# Designing a minibinder against a nuclear transport factor 2 family protein

This site asks a small helical protein to satisfy several kinds of chemistry at once. Leucines and aromatic rings offer hydrophobic surface, but they lie among charged side chains and backbone groups that need hydrogen-bonding partners if water is displaced. The target is a nuclear transport factor 2 family protein from Hyphomicrobiales.

Target sequence: MTRSPKNSQLPTRSARQVFEDHLRLRLQGRLEEDLARNYAADVVLLTVNSNDCGHDALRNSARRLREQLPGAKFELIKKQVRERFALLIWRATSARFDAADGADTFFIQDGLIRLQTIHYRLLLSADY

The starting binder, 63 residues long: SGKYSTKQGFIIFKELMKIAKKIPDSEENKKKGEELYKEFEKAKTKEEKQETINKALELLQSM

Here is the predicted structure of the unmutated complex.
């Protein structure tokens, strides 16, 4: 008995499902679960200050944001998903600094984030 | 694009150095921050001080 090559793949999560799960986990502070579930082991991260890959690139990026914006309140302004691509527009506020004009892009394939870009502008908090 | 007072500039440099101390293997960033702070202190015009503050924010974001 031979298996049909036409149906050799089990369903994987859509780009939208991966993107939404990623956002949910990160807003809950569950970085390691997000990395294990939603990120390719060789994910590429591109930012104005980095060109790196792997889960450690994402851990470093998260640490940087936590140091800059301790206890930040994140606001997700706009989400767009088309095929394998996603966009997040965001901002954040904290006691010392704010992040303005936040924008992340994602390439999501085979149920995993393969590329992410991150951009934002760091400002001294308006309350200072 | 933000404009900051000299007092706010001091706060930004203080936070930069505080964060740099928390990061292992950060001697290059510490040196850059100290050099920028010296430039900030020596700057005689508001424009020169603003430029050093902008550079400090860029460095802070990259650490």

All structures and effects on binding described here come from a predictive model, not from experiment.

In the starting complex, the binder's N-terminal loop and first helix run past target L124, Y128, R96, F97 and E67. The end of its third helix rests on target F97, Y120 and L122, and its C-terminal backbone forms hydrogen bonds with target R63, R64 and Q68. Each step makes one substitution in the best design so far and is judged against that design.

## Step 1: I12->V

The substitution I12->V, in the binder's first helix, is predicted to be neutral. Isoleucine rests against target L124, and valine keeps that contact with one carbon fewer. The extra carbon apparently adds little, but removing it brings no gain, so I12 stays.

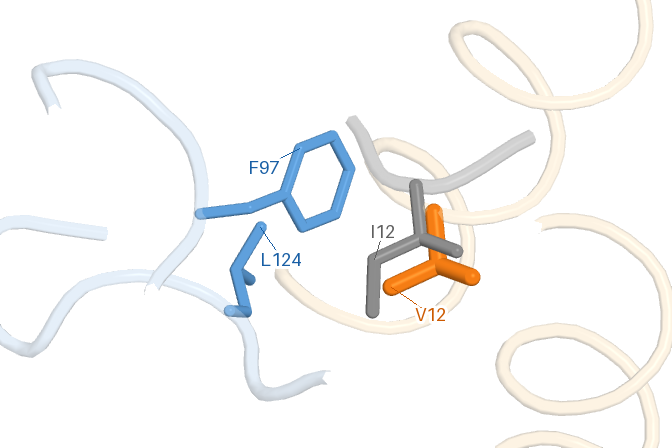
I12->V beside target F97 and L124, with the old side chain in gray, the new one in orange and target residues in blue. Only one of the repeated predictions is pictured each time, with dashes for its possible hydrogen bonds; the description keeps to bonds found in a majority of the models.

## Step 2: S62->W

The calculation disfavors S62->W, at the end of the binder's third helix. Serine lies against target N49 while its backbone forms a hydrogen bond with target R64. Tryptophan gives up both and meets target V48 instead. The indole is probably too large to sit where serine does, and the substitution is dropped.

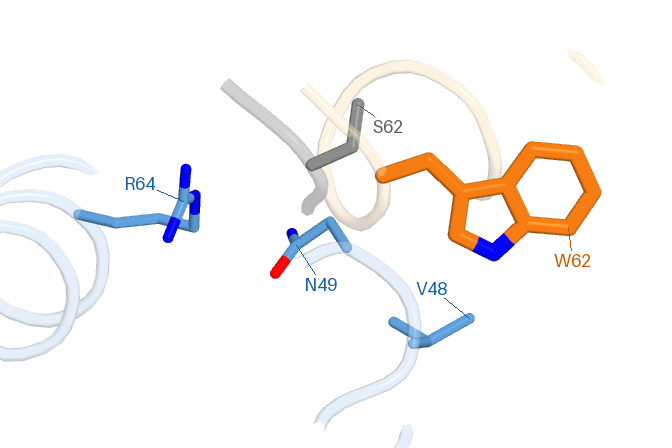
S62->W with target V48, N49 and R64.

## Step 3: K22->N

In the first helix, K22->N makes no appreciable difference to the prediction. Lysine forms a salt bridge with target E67, whereas the shorter, uncharged asparagine finds no lasting partner. The ion pair seems to be worth little, as is common where water competes for both charges. The binder keeps K22.

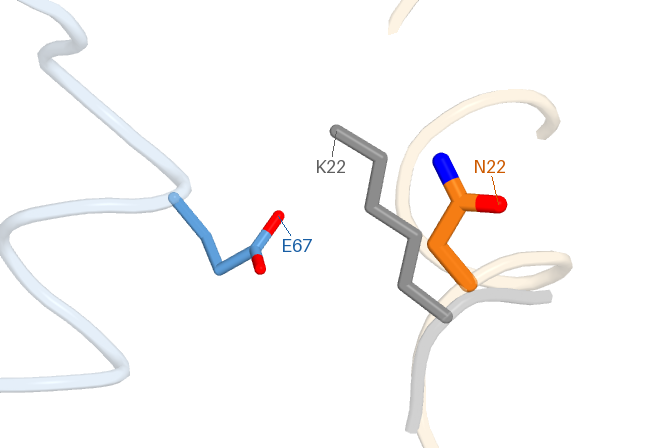
K22->N and target E67.

## Step 4: S62->T

S62->T is predicted to be neutral. Threonine retains a hydroxyl but adds a methyl group, and it only grazes target N49 and R64. The backbone of binder Q61 switches its hydrogen bond from target Q68 to target N49, and binder I19 loses touch with target E67. This end of the helix appears to absorb a small increase in size better than it does an indole. Serine is retained.

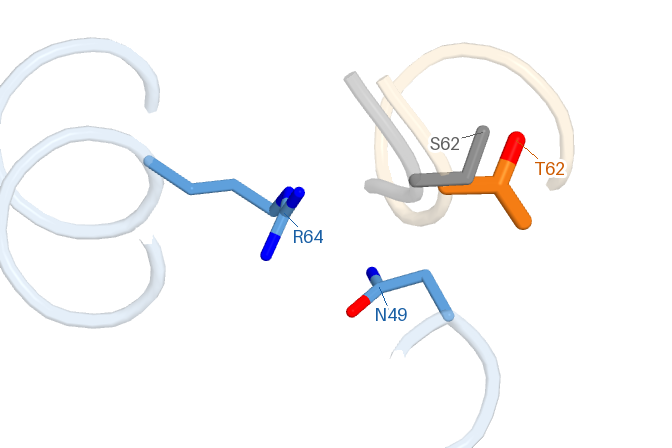
S62->T alongside target N49 and R64.

## Step 5: I11->Y

The calculation is indifferent to I11->Y in the first helix. Isoleucine contacts target Y128, and the larger tyrosine reaches target L124 as well. Binder I19 gains a contact with target R96, but binder K22 also comes near that like-charged arginine, and the backbone of binder Q61 loses its hydrogen bond to target Q68. Gains and losses may simply cancel, and tyrosine is not adopted.

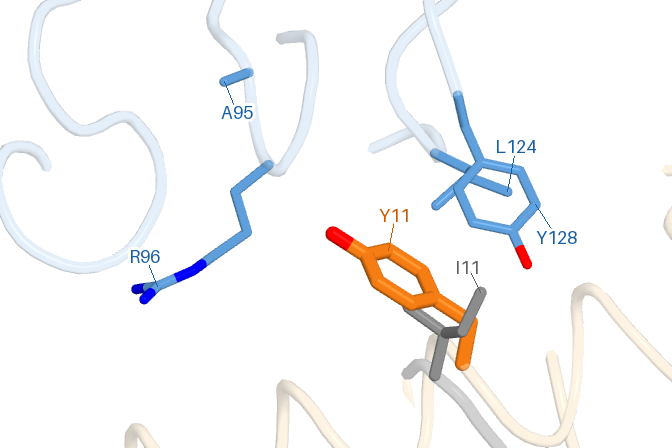
I11->Y among target A95, R96, L124 and Y128.

## Step 6: E47->K

Reversing a charge in the third helix with E47->K has a neutral predicted effect. Neither side chain makes a persistent contact with the target, which probably explains why so large a chemical change passes unnoticed. The binder keeps E47.

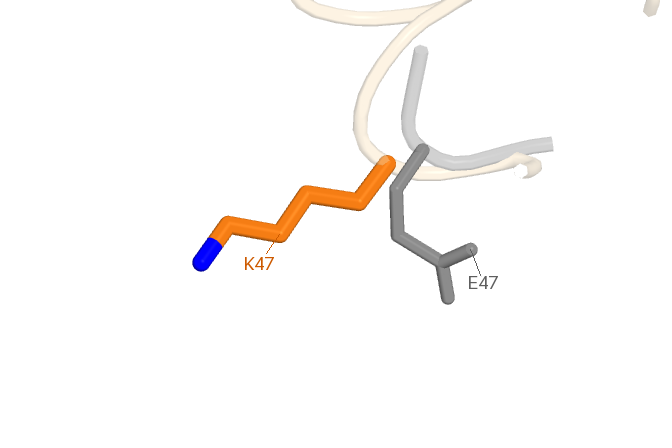
E47->K, with no target residue near enough to be drawn.

## Step 7: K22->Y

K22->Y is predicted to be strongly deleterious. The model can no longer place the binder reliably, so there are no new contacts to interpret. Losing the salt bridge to target E67 is unlikely to be the cause, because asparagine loses it without penalty. The bulky aromatic ring is the likelier problem, though how it does harm is unclear. Lysine stays.

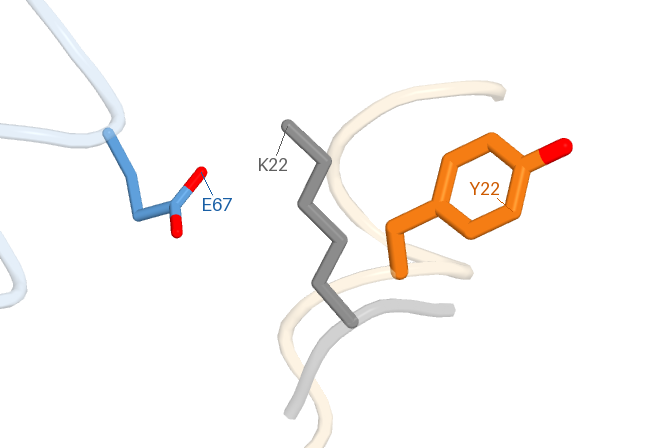
K22->Y near target E67, with the variant laid onto the earlier design's pose.

## Step 8: E51->D

Shortening an acidic side chain in the third helix, E51->D, is neither favored nor disfavored by the calculation. The charge is preserved, and neither residue engages the target consistently. Aspartate is generally a poorer helix former, but no clear cost shows here. The starting sequence remains the best design so far.

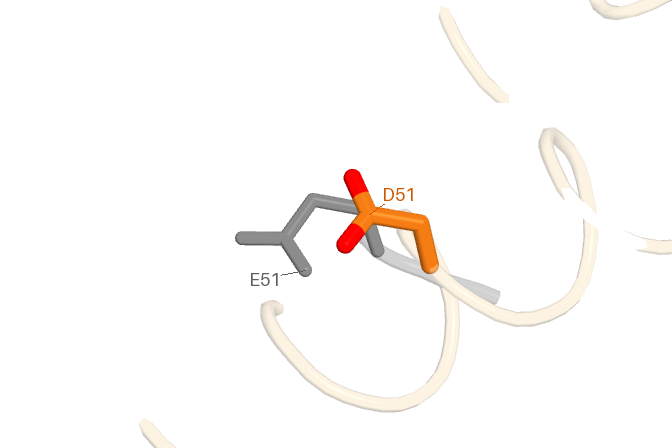
E51->D, with no target residue within drawing range.

## Step 9: G2->P

G2->P, in the binder's N-terminal loop, is predicted to be beneficial. Glycine has no stable contact, whereas the proline ring lies against target L123, a hydrophobic strand residue. Proline also restricts the backbone, so it may lower the cost of ordering this loop on the target. P2 is carried forward into the new best design so far.

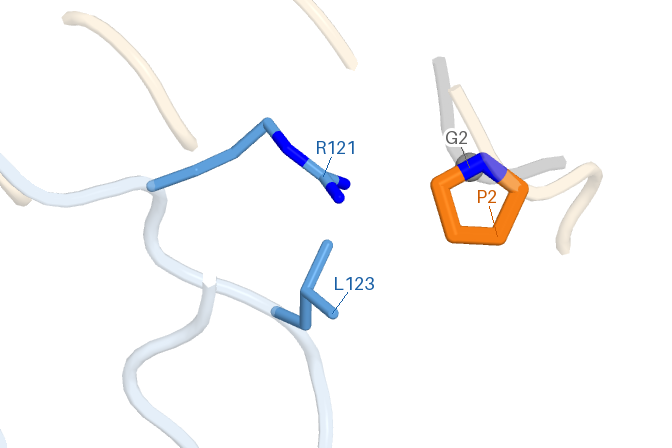
G2->P with target R121 and L123.

## Step 10: M63->H

At the binder's C-terminus, M63->H is strongly disfavored by the calculation. Methionine forms a hydrogen bond to target R63 through its backbone, and with histidine no dependable binding mode emerges. Histidine has the same backbone atoms, so that contact does not explain the result. A flexible, nonpolar side chain may simply fit better than a polar ring. M63 is kept.

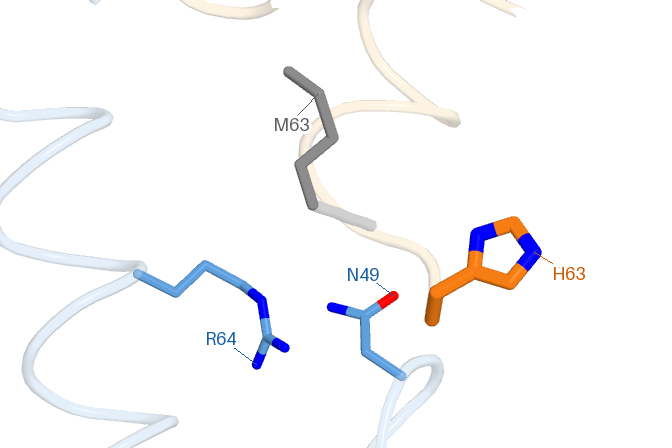
M63->H near target N49 and R64, with the variant superimposed on the earlier design's pose.

## Step 11: E15->P

The model predicts E15->P, within the first helix, to be highly deleterious. Glutamate lies against target R96 and F97 and forms a salt bridge with the arginine, while the proline variant has no well-defined position on the target. Proline removes the charge and also lacks the amide hydrogen that a helix needs. Either could be responsible, and this step cannot separate them. Glutamate remains.

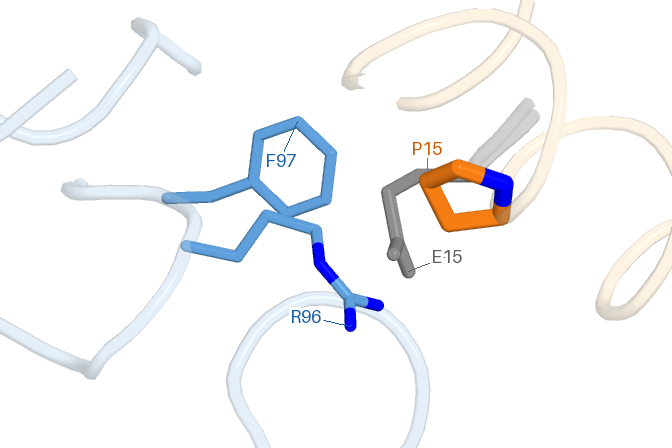
E15->P beside target R96 and F97.

## Step 12: Q8->L

Q8->L, earlier in the same helix, is heavily disfavored by the calculation. Glutamine touches target L124 and forms a hydrogen bond with the backbone of target Y128. With leucine, the arrangement of the complex becomes uncertain. The position may need a polar amide despite its hydrophobic neighbor, and the binder keeps Q8.

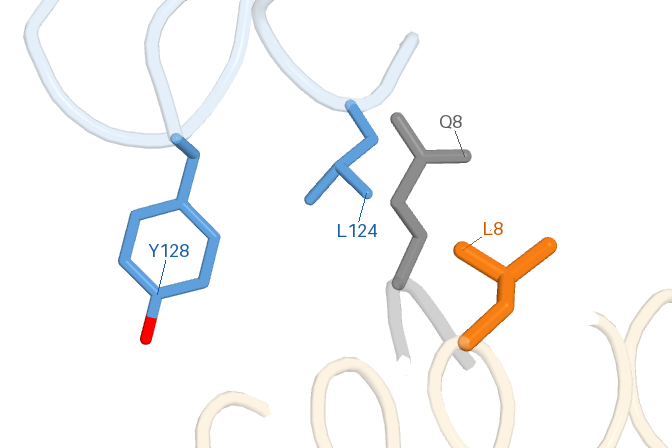
Q8->L with target L124 and Y128.

## Step 13: Y4->W

Enlarging the aromatic residue in the N-terminal loop, Y4->W, is predicted to be deleterious. Tyrosine both rests on target L124 and forms a hydrogen bond with its backbone. Tryptophan spreads over target L123 and L124 but lacks that bond. Binder Q8 also loses its hydrogen bond to target Y128, and binder L57 loses a contact with target F97. Broader hydrophobic coverage does not seem to repay these losses, so Y4 stays.

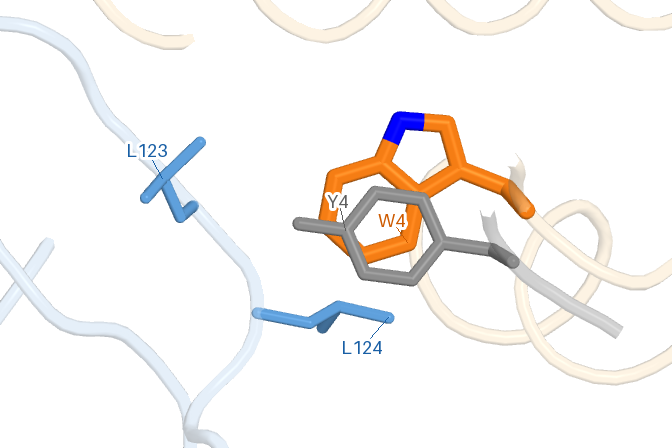
Y4->W next to target L123 and L124.

## Step 14: I19->H

I19->H, in the first helix, comes out neutral in the calculation. Isoleucine leans on target E67, which histidine scarcely reaches. New hydrogen bonds join binder E15 to target Y128 and binder Q61 to the backbone of target L122, while the one from binder Q8 to the backbone of target Y128 disappears. The exchange looks roughly even, and isoleucine is retained.

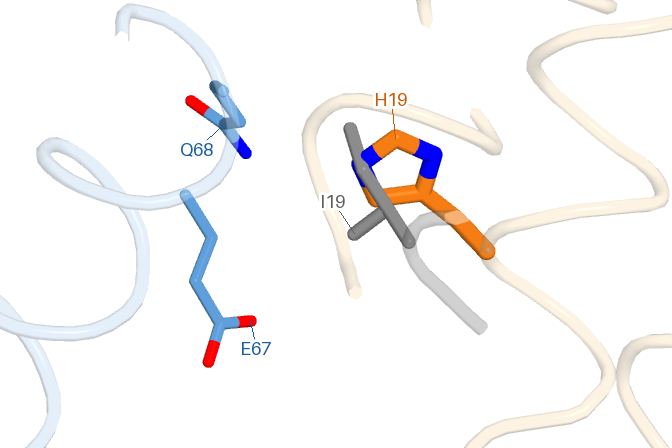
I19->H with target E67 and Q68.

## Step 15: I11->K

I11->K is strongly favored by the calculation. Like isoleucine, lysine lies against target Y128, but it adds a hydrogen bond to that residue's backbone. One helical turn away, binder E15 now also touches target Y128 and forms a hydrogen bond with it. Meanwhile, binder Q8 loses its bond to the backbone of that tyrosine, and binder L57 its contact with target F97.

Since tyrosine at binder position 11 adds surface without benefit, the gain plausibly comes from lysine's combination of a long aliphatic stem and a charged donor at the tip. K11 joins P2 in the best design so far.

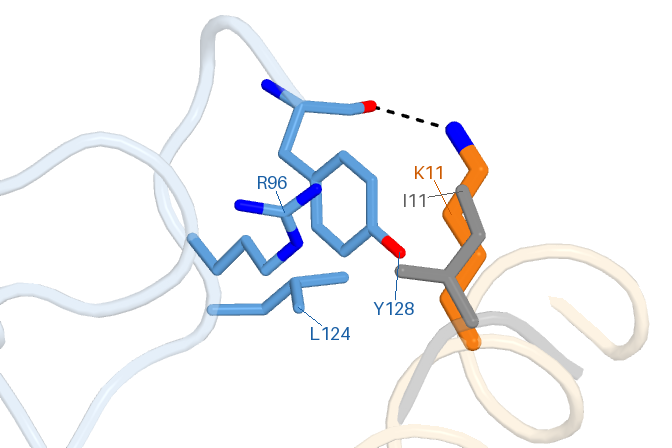
I11->K among target R96, L124 and Y128.

## Step 16: Y4->F

Removing a single hydroxyl with Y4->F is predicted to be severely deleterious. The hydrogen bond to the backbone of target L124 goes, and the ring now only brushes that residue. At the other end of the chain, binder S62 loses contact with target N49. Both replacements of binder Y4 lack the hydrogen bond and both fare worse, which suggests that the hydroxyl anchors this loop. Tyrosine is kept.

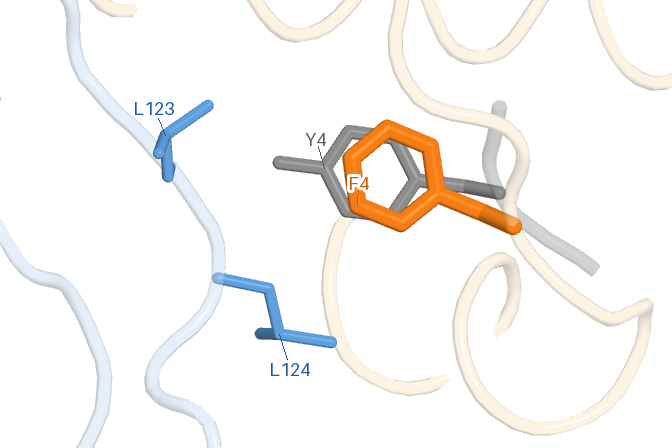
Y4->F beside target L123 and L124.

## Step 17: Q8->M

The calculation strongly disfavors Q8->M. Methionine contacts target L124 just as glutamine does, and the glutamine's hydrogen bond to target Y128 is already absent from the best design so far. The contacts therefore leave the penalty unexplained. Together with the leucine result, it hints that polarity matters here beyond any one bond. Q8 stays in the binder.

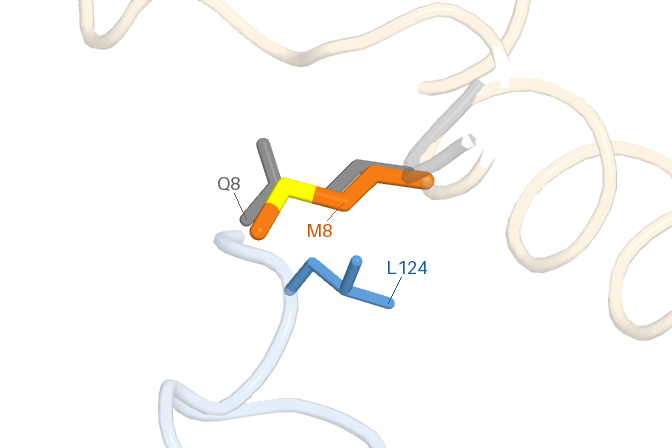
Q8->M and target L124.

## Step 18: M17->F

M17->F, in the first helix, is predicted to be beneficial. Neither residue has a sustained contact with the target, so the interface offers no direct explanation. Phenylalanine might improve the binder's own packing and so steady the helix, but that is conjecture. F17 is carried forward.

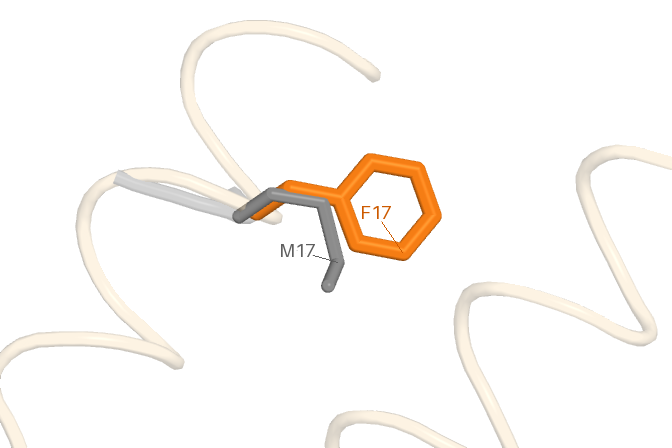
M17->F, with no target residue close enough to show.

## The final design

The best design overall is: SPKYSTKQGFKIFKELFKIAKKIPDSEENKKKGEELYKEFEKAKTKEEKQETINKALELLQSM

It carries G2->P, I11->K and M17->F. The calculation favors it strongly over the start, and its interface is predicted with confidence. Binder L57 again contacts target F97, while binder K18 lies near the like-charged target R96, a possible repulsion that no step examines.

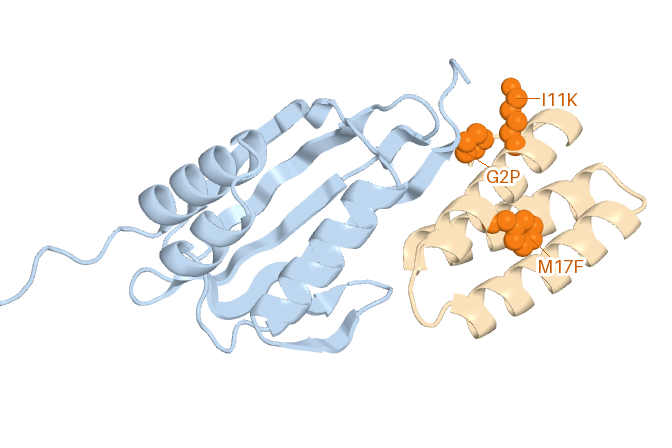
The whole final complex, with the target in pale blue, the binder in pale orange and the side chains that differ from the start as orange spheres.

## What this target wants from a binder

The predictions favor a binder that covers the target's C-terminal segment while forming hydrogen bonds with its backbone. Binder Y4 does both at target L124, and binder K11 does both at target Y128. Around them, the model prefers proline at binder position 2 against target L123, glutamine at position 8, and either isoleucine or valine at position 12. Binder E15 supplies an acidic side chain that bridges target R96, F97 and Y128. Away from the contact surface, phenylalanine is favored over methionine at binder position 17.

The binder's C-terminal end forms the other part of the modelled interface. Its L57, L60 and Q61 cover target F97, Y120 and L122, although no substitution probes them. A small side chain suits binder position 62, and methionine is much preferred to histidine at 63.

The predictions argue against trading the binder's Y4 for another large aromatic or for phenylalanine, making position 8 hydrophobic, putting proline at 15, or placing bulky rings at 22 or 62. Binder positions 19, 47 and 51 tolerate the substitutions tried. Near target L124 and Y128, the calculation favors side chains that pair nonpolar contact with a well-placed polar group over those that merely add hydrophobic surface.